Student: The target is a DUF1963 domain-containing protein from Planctomycetia.

Target sequence: MDEFPEVKLLPADGREVSGDTKFGGRPQFVQSRNTPECCGRPMALLVQVDGLDFPEAGLPDSALAYLYVCRQCFQVSSDLQCM

Starting binder: SKELKLLTEEEKKKYRELYKEIKDKLEKGNPDNEEAFRLLDLAFEKAENGYKVDPDEVIEFLEDILKQ

Computed backbone of the complex, before any changes:
């Protein structure tokens, strides 16, 4: 499949995190389970950001942001889901 | 390596080179998506500084993006 390898991010200062912030892998949805499509194929997840892990992202409370890329044409798409 | 760690300065150099190529490629195709690039830059900065990652996995991820 065209999915990127998953890379977890862990704060070095020992701060507790949800574990939902990562590069790659499969999207972990909290609302609709729907990956966008481009060039007739599902787009690949570049990054998933939990707003609680990255407060400087300025996301709504308990939101997850998703950034996707088409591996064929490099178009990007973003989505936001709130718990 | 299977252990999560902060990137060394040598690993950061490689990481930054790959990210620059990726960003240049994405910006050419997506000139109007400022918010997506803000989020990508933030995540990239966190993975470079103050967060532990598997250095081999993160480099593999970046290289995989640059594959056609």
């Amino acid at each position: 499949m065209d999915e990127f390898p998953e890379v977890k991010l862990l704060p070095a200062d020992g701060r507790e995190v949800s574990g939902d912030t990562k590069f790659g892998g499969r999207p972990q949805f909290v609302q609709s389970r729907n990956t966008p499509e481009c060039c007739g194929r599902p787009m690949a997840l570049l990054v998933q950001v939990d707003g609680l892990d990255f407060p400087e992202a300025g996301l709504p409370d308990s939101a997850l942001a998703y950034l996707y890329v088409c591996r064929q044409c490099f178009q990007v798409s973003s989505d936001l889901q709130c718990m | 390596s299977k252990e999560l760690k902060l990137l060394t300065e040598e690993e950061k150099k490689k990481y930054r080179e790959l990210y620059k190529e990726i960003k240049d490629k994405l910006e050419k195709g997506n000139p109007d998506n400022e918010e997506a690039f803000r989020l990508l830059d933030l995540a990239f900065e966190k993975a470079e500084n103050g967060y532990k990652v598997d250095p081999d996995e993160v480099i593999e991820f970046l290289e995989d993006i640059l594959k056609q």

Tutor: Every structure and binding effect we discuss is a computed prediction, not a measurement.

Student: Would the binder mutations E60A and Q68N together disrupt binding?

Tutor: No, predicted binding looks undisturbed. Glu60, in helix 3, rests against the target's Pro5, and alanine gives that up. At the binder's tip, Gln68 grazes target Arg71, while asparagine grazes both Arg71 and Phe74. These seem to be peripheral contacts. The starting design remains the incumbent, the best so far, on which each variant is built.

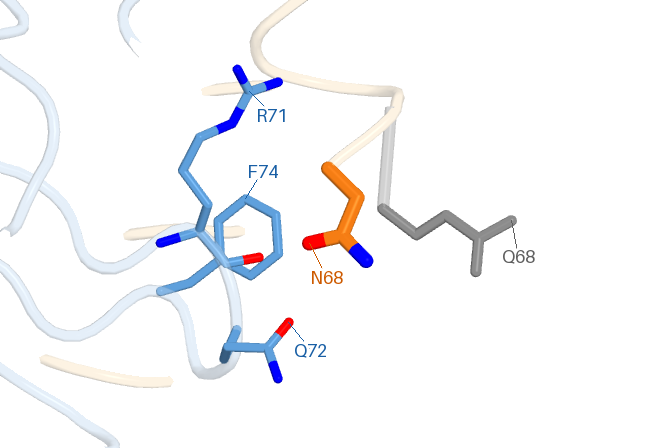
Q68N near target Arg71, Gln72 and Phe74, with the old side chain gray, the new one orange and target residues blue. These views use one predicted model apiece and draw its polar contacts as dashes; the text goes by what most predictions agree on, which may be fewer bonds.

Student: Is the D64E variant a weaker or stronger partner?

Tutor: Apparently neither, by prediction. Asp64 in helix 3 lies against the target's Phe4 and Pro5, and holds its Arg71 through a salt bridge and a backbone hydrogen bond. The longer glutamate keeps the packing and salt bridge, trading the hydrogen bond for packing against Arg71. The incumbent stays.

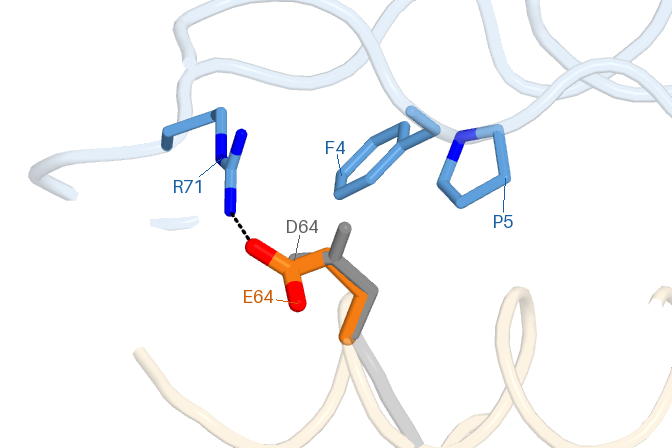
D64E with target Phe4, Pro5 and Arg71.

Student: What consequence do E57Q and D64N have?

Tutor: None to speak of; modelled binding is unchanged. Binder position 57 only brushes the target's Glu6 and Val7, before and after. Asn64 replaces the salt bridge to target Arg71 with a hydrogen bond, so a neutral polar group appears sufficient there. Neither mutation is kept.

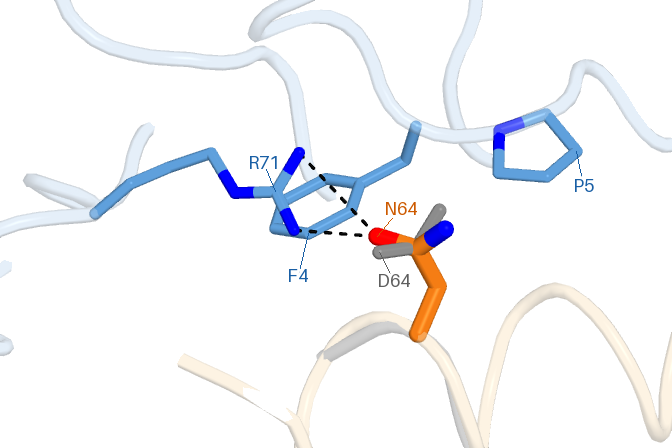
D64N beside target Phe4, Pro5 and Arg71.

Student: Is binding preserved in the K67R variant?

Tutor: Yes, it is predicted to be essentially preserved. Lys67, late in helix 3, has no lasting contact with the target, and arginine merely skims target Arg71. The binder's Glu60 also slips off target Pro5, at no evident cost. The incumbent stands.

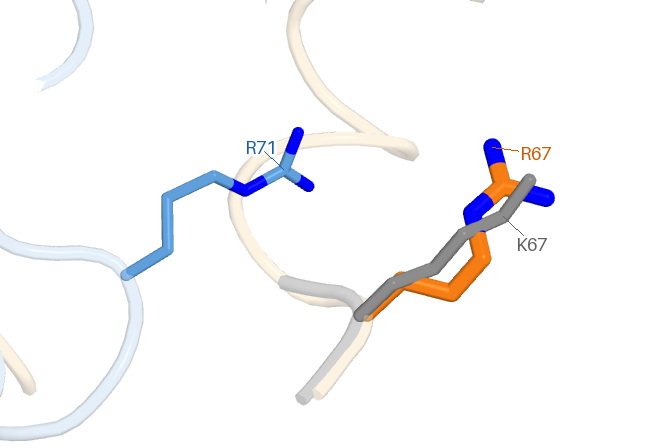
K67R and target Arg71.

Student: Would V58I disrupt binding?

Tutor: No, it looks undisturbed in the prediction. Val58 in helix 3 touches the target's Val7, and isoleucine's extra carbon reaches its Phe23 too. Nearby, binder Val53 moves from target Val7 to Leu9. The larger side chain fits but brings no clear gain, so valine stays.

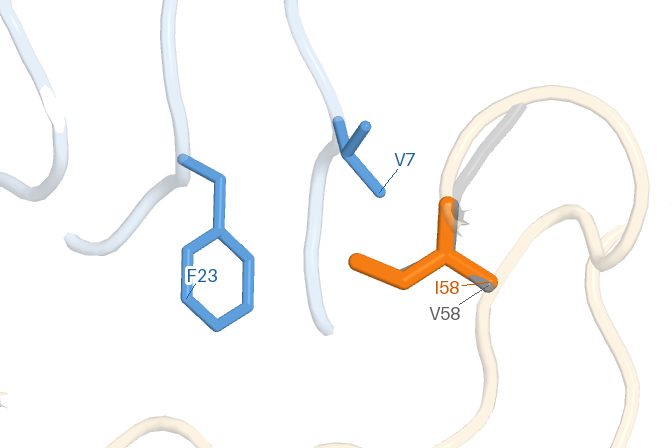
V58I with target Val7 and Phe23.

Student: Is K25D a weaker or stronger partner?

Tutor: Far weaker, the prediction suggests. Lys25 in helix 1 lies against the target's Phe74, where its long carbon chain can cover the aromatic ring. With aspartate, no reliable binding arrangement emerges, so there are no new contacts to compare. A short, negative side chain is plausibly a poor neighbor for that ring, and it also favors helix less. We keep lysine.

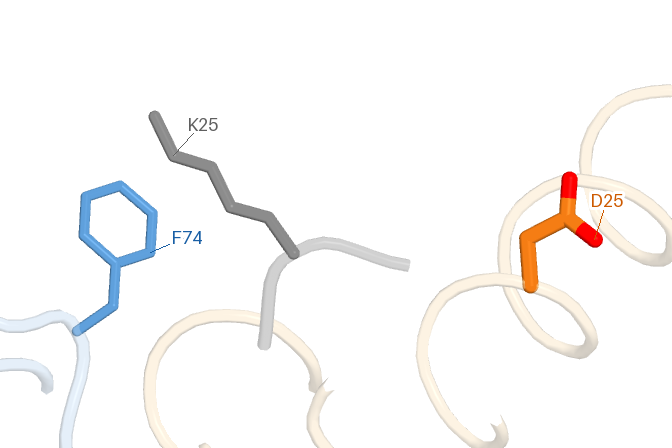
K25D near target Phe74, with the variant laid onto the earlier design's pose.

Student: What does L6V do to binding?

Tutor: Predicted binding is unchanged. Leu6, in the binder's opening loop, sits on the target's Ala12, which the shorter valine hardly reaches. That contact seems to contribute little, and the incumbent is retained.

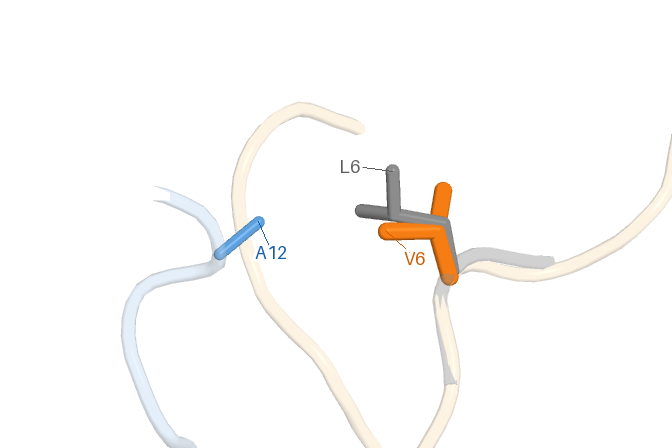
L6V beside target Ala12.

Student: Is binding preserved with A43R and D64N?

Tutor: No, it is predicted to be reduced. Ala43 in helix 2 touches only the target's Phe23, whereas arginine extends among its Leu9, Phe23, Val47, Val49 and Phe54. Asn64 hydrogen-bonds to target Arg71 but loses the salt bridge and the contact with Pro5. Since D64N was tolerated in an earlier pair, I suspect the arginine, whose charge would be costly to bury among hydrophobic residues. Both are dropped.

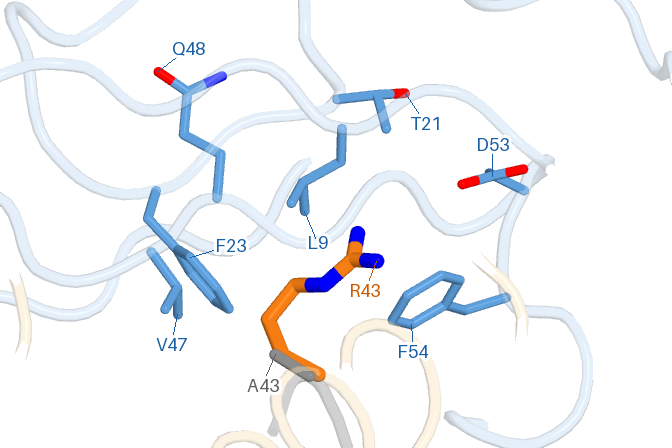
A43R among target Leu9, Thr21, Phe23, Val47, Gln48, Asp53 and Phe54.

Student: Would Y51I disrupt binding?

Tutor: Yes, predicted binding is severely disrupted. Tyr51, in the loop between helices 2 and 3, spreads over the target's Leu9, Leu10, Pro11 and Phe54 and hydrogen-bonds to its Arg15. Isoleucine keeps only Leu10. The binder shifts, with its Leu42 and Lys46 leaving target Phe54 and its Arg38 losing a hydrogen bond to the backbone of target Ala57. Tyrosine's broad ring and hydroxyl appear to anchor this whole region, and it stays.

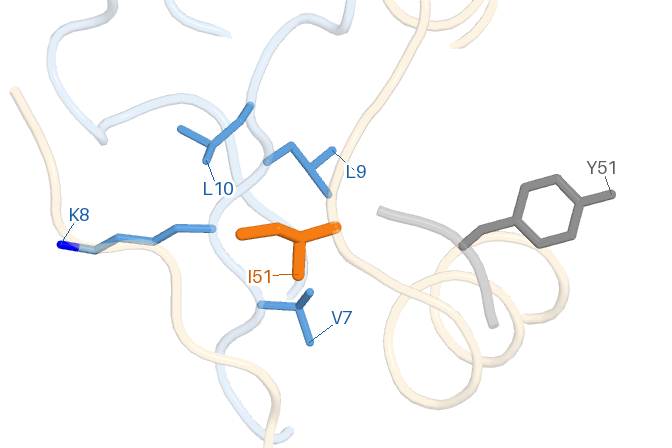
Y51I near target Val7, Lys8, Leu9 and Leu10, with the old binder laid onto the new pose.

Student: Is K52E a weaker or stronger partner?

Tutor: Neither, as modelled. This loop residue makes a backbone-to-backbone hydrogen bond with the target's Leu10 and leans on its Ala12. Glutamate does both as well. A main-chain bond needs no particular side chain, which probably explains why reversing the charge is tolerated. The incumbent is unchanged.

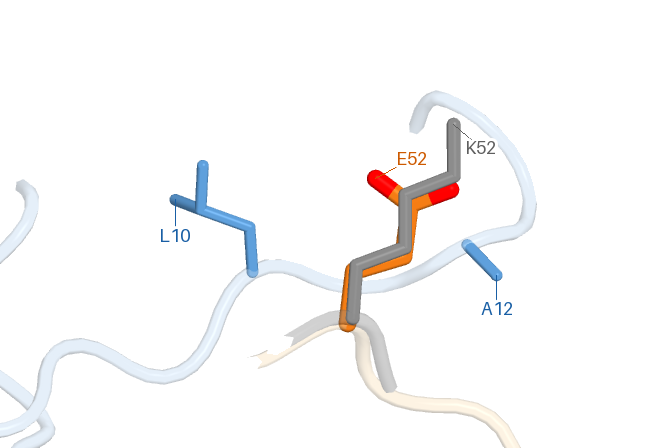
K52E with target Leu10 and Ala12.

Student: What consequence does A43L have?

Tutor: Binding is predicted to become stronger. Where alanine reaches only the target's Phe23, leucine also meets its Leu9, Thr21, Val47 and Val49. Elsewhere, binder Phe37 gains contact with target Val76, while binder Leu40 leaves target Leu67. Arginine entered much the same space in a variant that fared worse, so the likely benefit is filling this hydrophobic pocket without a charge. A43L becomes the incumbent.

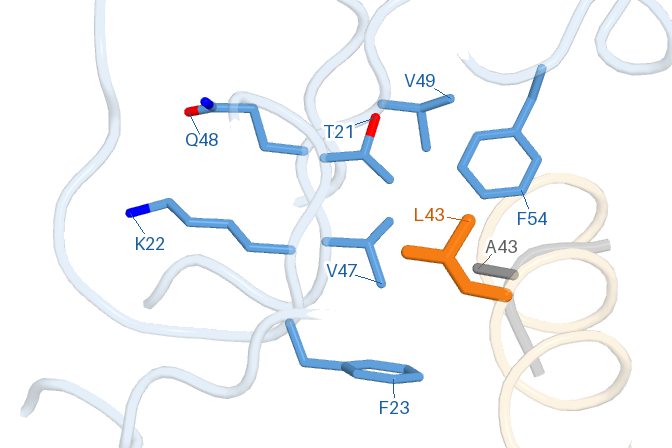
A43L among target Thr21, Lys22, Phe23, Val47, Gln48, Val49 and Phe54.

Student: Is binding preserved with L26P and F37L?

Tutor: No, the prediction has it greatly reduced. Leu26 in helix 1 sits on the target's Phe74, and Phe37 in helix 2 on its Val76; neither replacement holds a contact. Binder Lys25 also leaves Phe74, and binder Asn30 loses its hydrogen bond to that residue's backbone. Proline may distort helix 1 and dislodge its neighbors, though the pair cannot separate that from the loss of the ring at 37. Neither is kept.

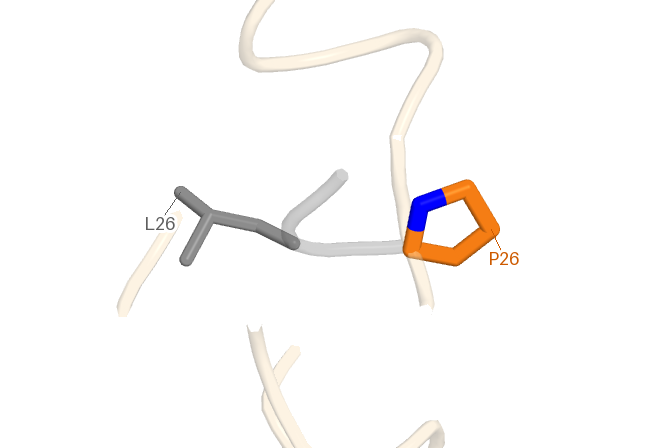
L26P, with the old binder laid onto the new pose and no target residue close enough to draw.

Student: Would Y51V with F61L disrupt binding?

Tutor: Yes, heavily, according to the prediction. Val51 still touches the target's Leu9, Leu10 and Pro11, but loses Phe54 and the hydrogen bond to Arg15. In helix 3, Leu61 keeps the target's Phe4, Val7 and Phe23 but falls short of Gly24 and Leu46, which Phe61 reaches. The result echoes Y51I, so losing tyrosine could be enough, and the cost of F61L alone is unknown. The incumbent holds.

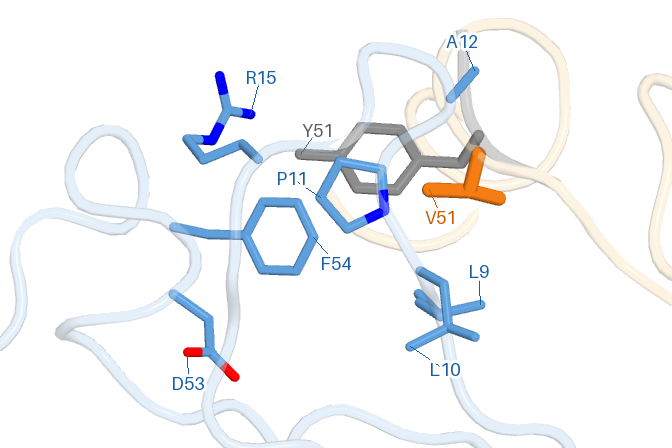
Y51V with target Leu9, Leu10, Pro11, Ala12, Arg15, Asp53 and Phe54.

Student: Is the variant with N30V and L42N a weaker or stronger partner?

Tutor: Much weaker, it appears from the model. Asn30, in the loop after helix 1, hydrogen-bonds to the backbone of the target's Phe74 and Val76. Valine's side chain cannot, and it only rests on Val76. In helix 2, Leu42 lies on the target's Glu56 and Ala57, while asparagine touches Phe54 instead. One mutation removes polar bonds and the other a hydrophobic surface; either could be responsible, and both are discarded.

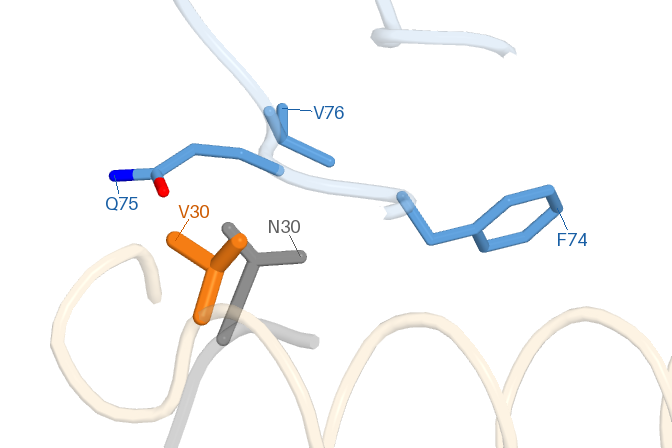
N30V beside target Phe74, Gln75 and Val76.

Student: What consequence do Y51R and V53G have?

Tutor: Computed binding becomes far weaker. Arg51 only grazes the target's Leu9 and Leu10, losing tyrosine's packing and its bond to target Arg15, which a positive charge might repel. Gly53 gives up valine's contact with target Leu9, and binder Gly50 loses its backbone hydrogen bond to target Ala12. The loop seems to come loose, although the blame cannot be divided. The incumbent remains.

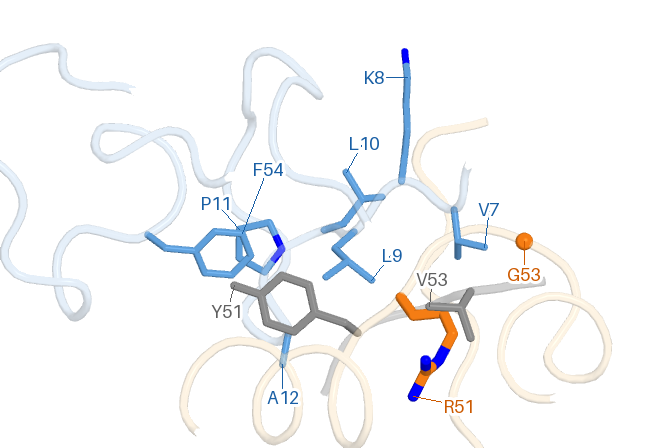
Y51R and V53G near target Val7, Lys8, Leu9, Leu10, Pro11, Ala12 and Phe54.

Student: Is binding preserved with F37H and Q68M?

Tutor: No, it is expected to be reduced. The more polar His37 loses phenylalanine's contact with the target's Val76. Gln68 has no stable contact in the incumbent, whereas methionine settles against the target's Phe4, Val69, Arg71 and Phe74. Meanwhile binder Asp64 loses both its salt bridge and its backbone hydrogen bond to Arg71. The new packing apparently fails to offset the losses, and neither mutation is carried forward.

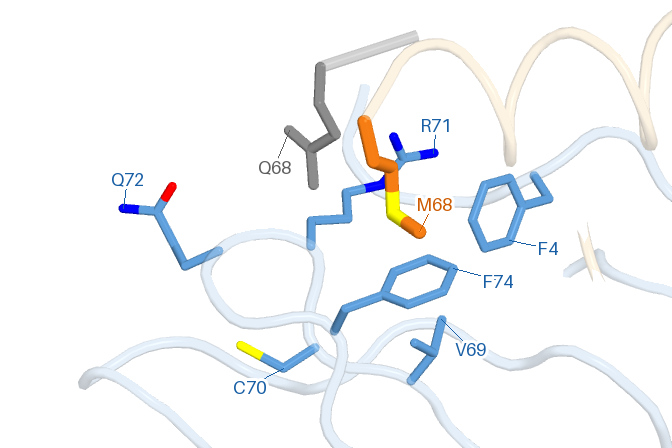
Q68M among target Phe4, Val69, Cys70, Arg71, Gln72 and Phe74.

Student: Would K46V disrupt binding?

Tutor: Yes, a large loss is predicted. Lys46 in helix 2 lies along the target's Phe54 and forms a salt bridge with its Glu56. Valine keeps the Phe54 contact but has neither the reach nor the charge for Glu56, and binder Leu43 loses touch with target Thr21. The missing charge pair is a likely cause, perhaps compounded by valine's poorer fit in a helix. Lysine stays.

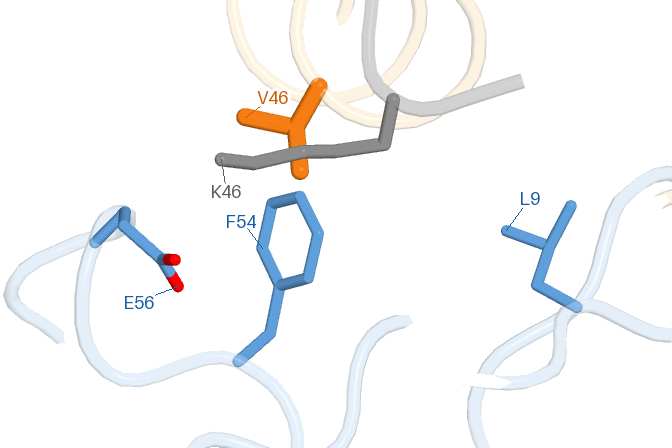
K46V with target Leu9, Phe54 and Glu56.

Student: Is the variant with L4P and E60K a weaker or stronger partner?

Tutor: Stronger, the prediction indicates. Pro4, in the opening loop, rests on the target's Leu10 just as leucine does, and Lys60 only skims the target's Pro5, where glutamate packs. Binder Val53 gains target Val7, and binder Val58 gains target Phe23. These small changes do not really explain the improvement. Proline might stiffen the loop, or lysine might suit the target's acidic N-terminal stretch, but neither mutation is tested alone. Both join the incumbent.

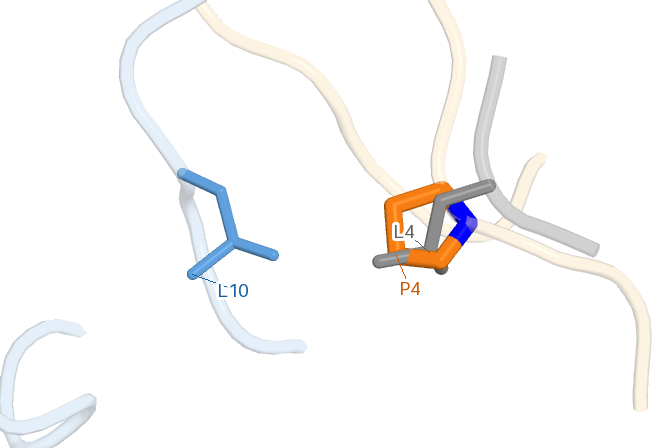
L4P beside target Leu10.

Student: Which design comes out best overall?

Tutor: The one carrying L4P, A43L and E60K. It is predicted to bind better than the start, with a confidently modelled interface.

Final binder: SKEPKLLTEEEKKKYRELYKEIKDKLEKGNPDNEEAFRLLDLLFEKAENGYKVDPDEVIKFLEDILKQ

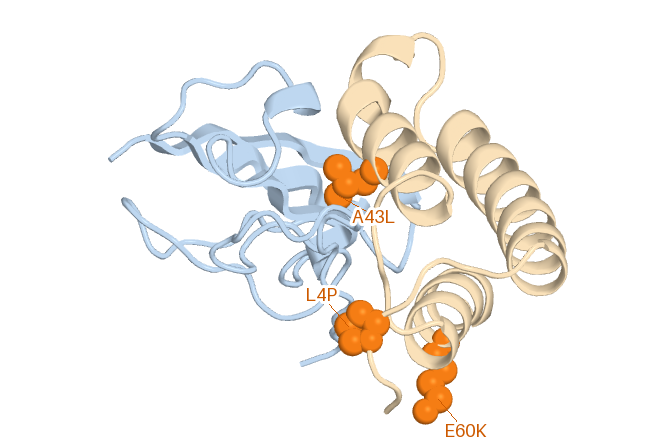
The whole final complex, with the target pale blue, the binder pale orange and side chains that differ from the start as orange spheres.

Student: So what does this target want from a binder?

Tutor: The predictions favor a hydrophobic center with well-placed polar contacts around it. At binder position 43, leucine fills the pocket around the target's Phe23, Val47 and Val49. At 51, tyrosine covers the target's Leu9 to Pro11 and Phe54 while bonding to Arg15. Long, positive lysines suit 46, beside target Phe54 and Glu56, and 25, against target Phe74.

Paired mutations give less certain support for keeping Asn30's hydrogen bonds, the aromatic Phe37 and Phe61, and the hydrophobic Leu26, Leu42 and Val53. Pro4 and Lys60 are favored as a pair. Binder positions 6, 52, 57, 58, 64 and 67 can tolerate the modest changes tried, though every residue tried at 64 is polar.

The predictions argue against burying a charge at 43, replacing Tyr51, shortening either key lysine and, probably, putting proline in helix 1. Added contacts alone are not enough; the favored side chains match the chemistry of the surface they meet.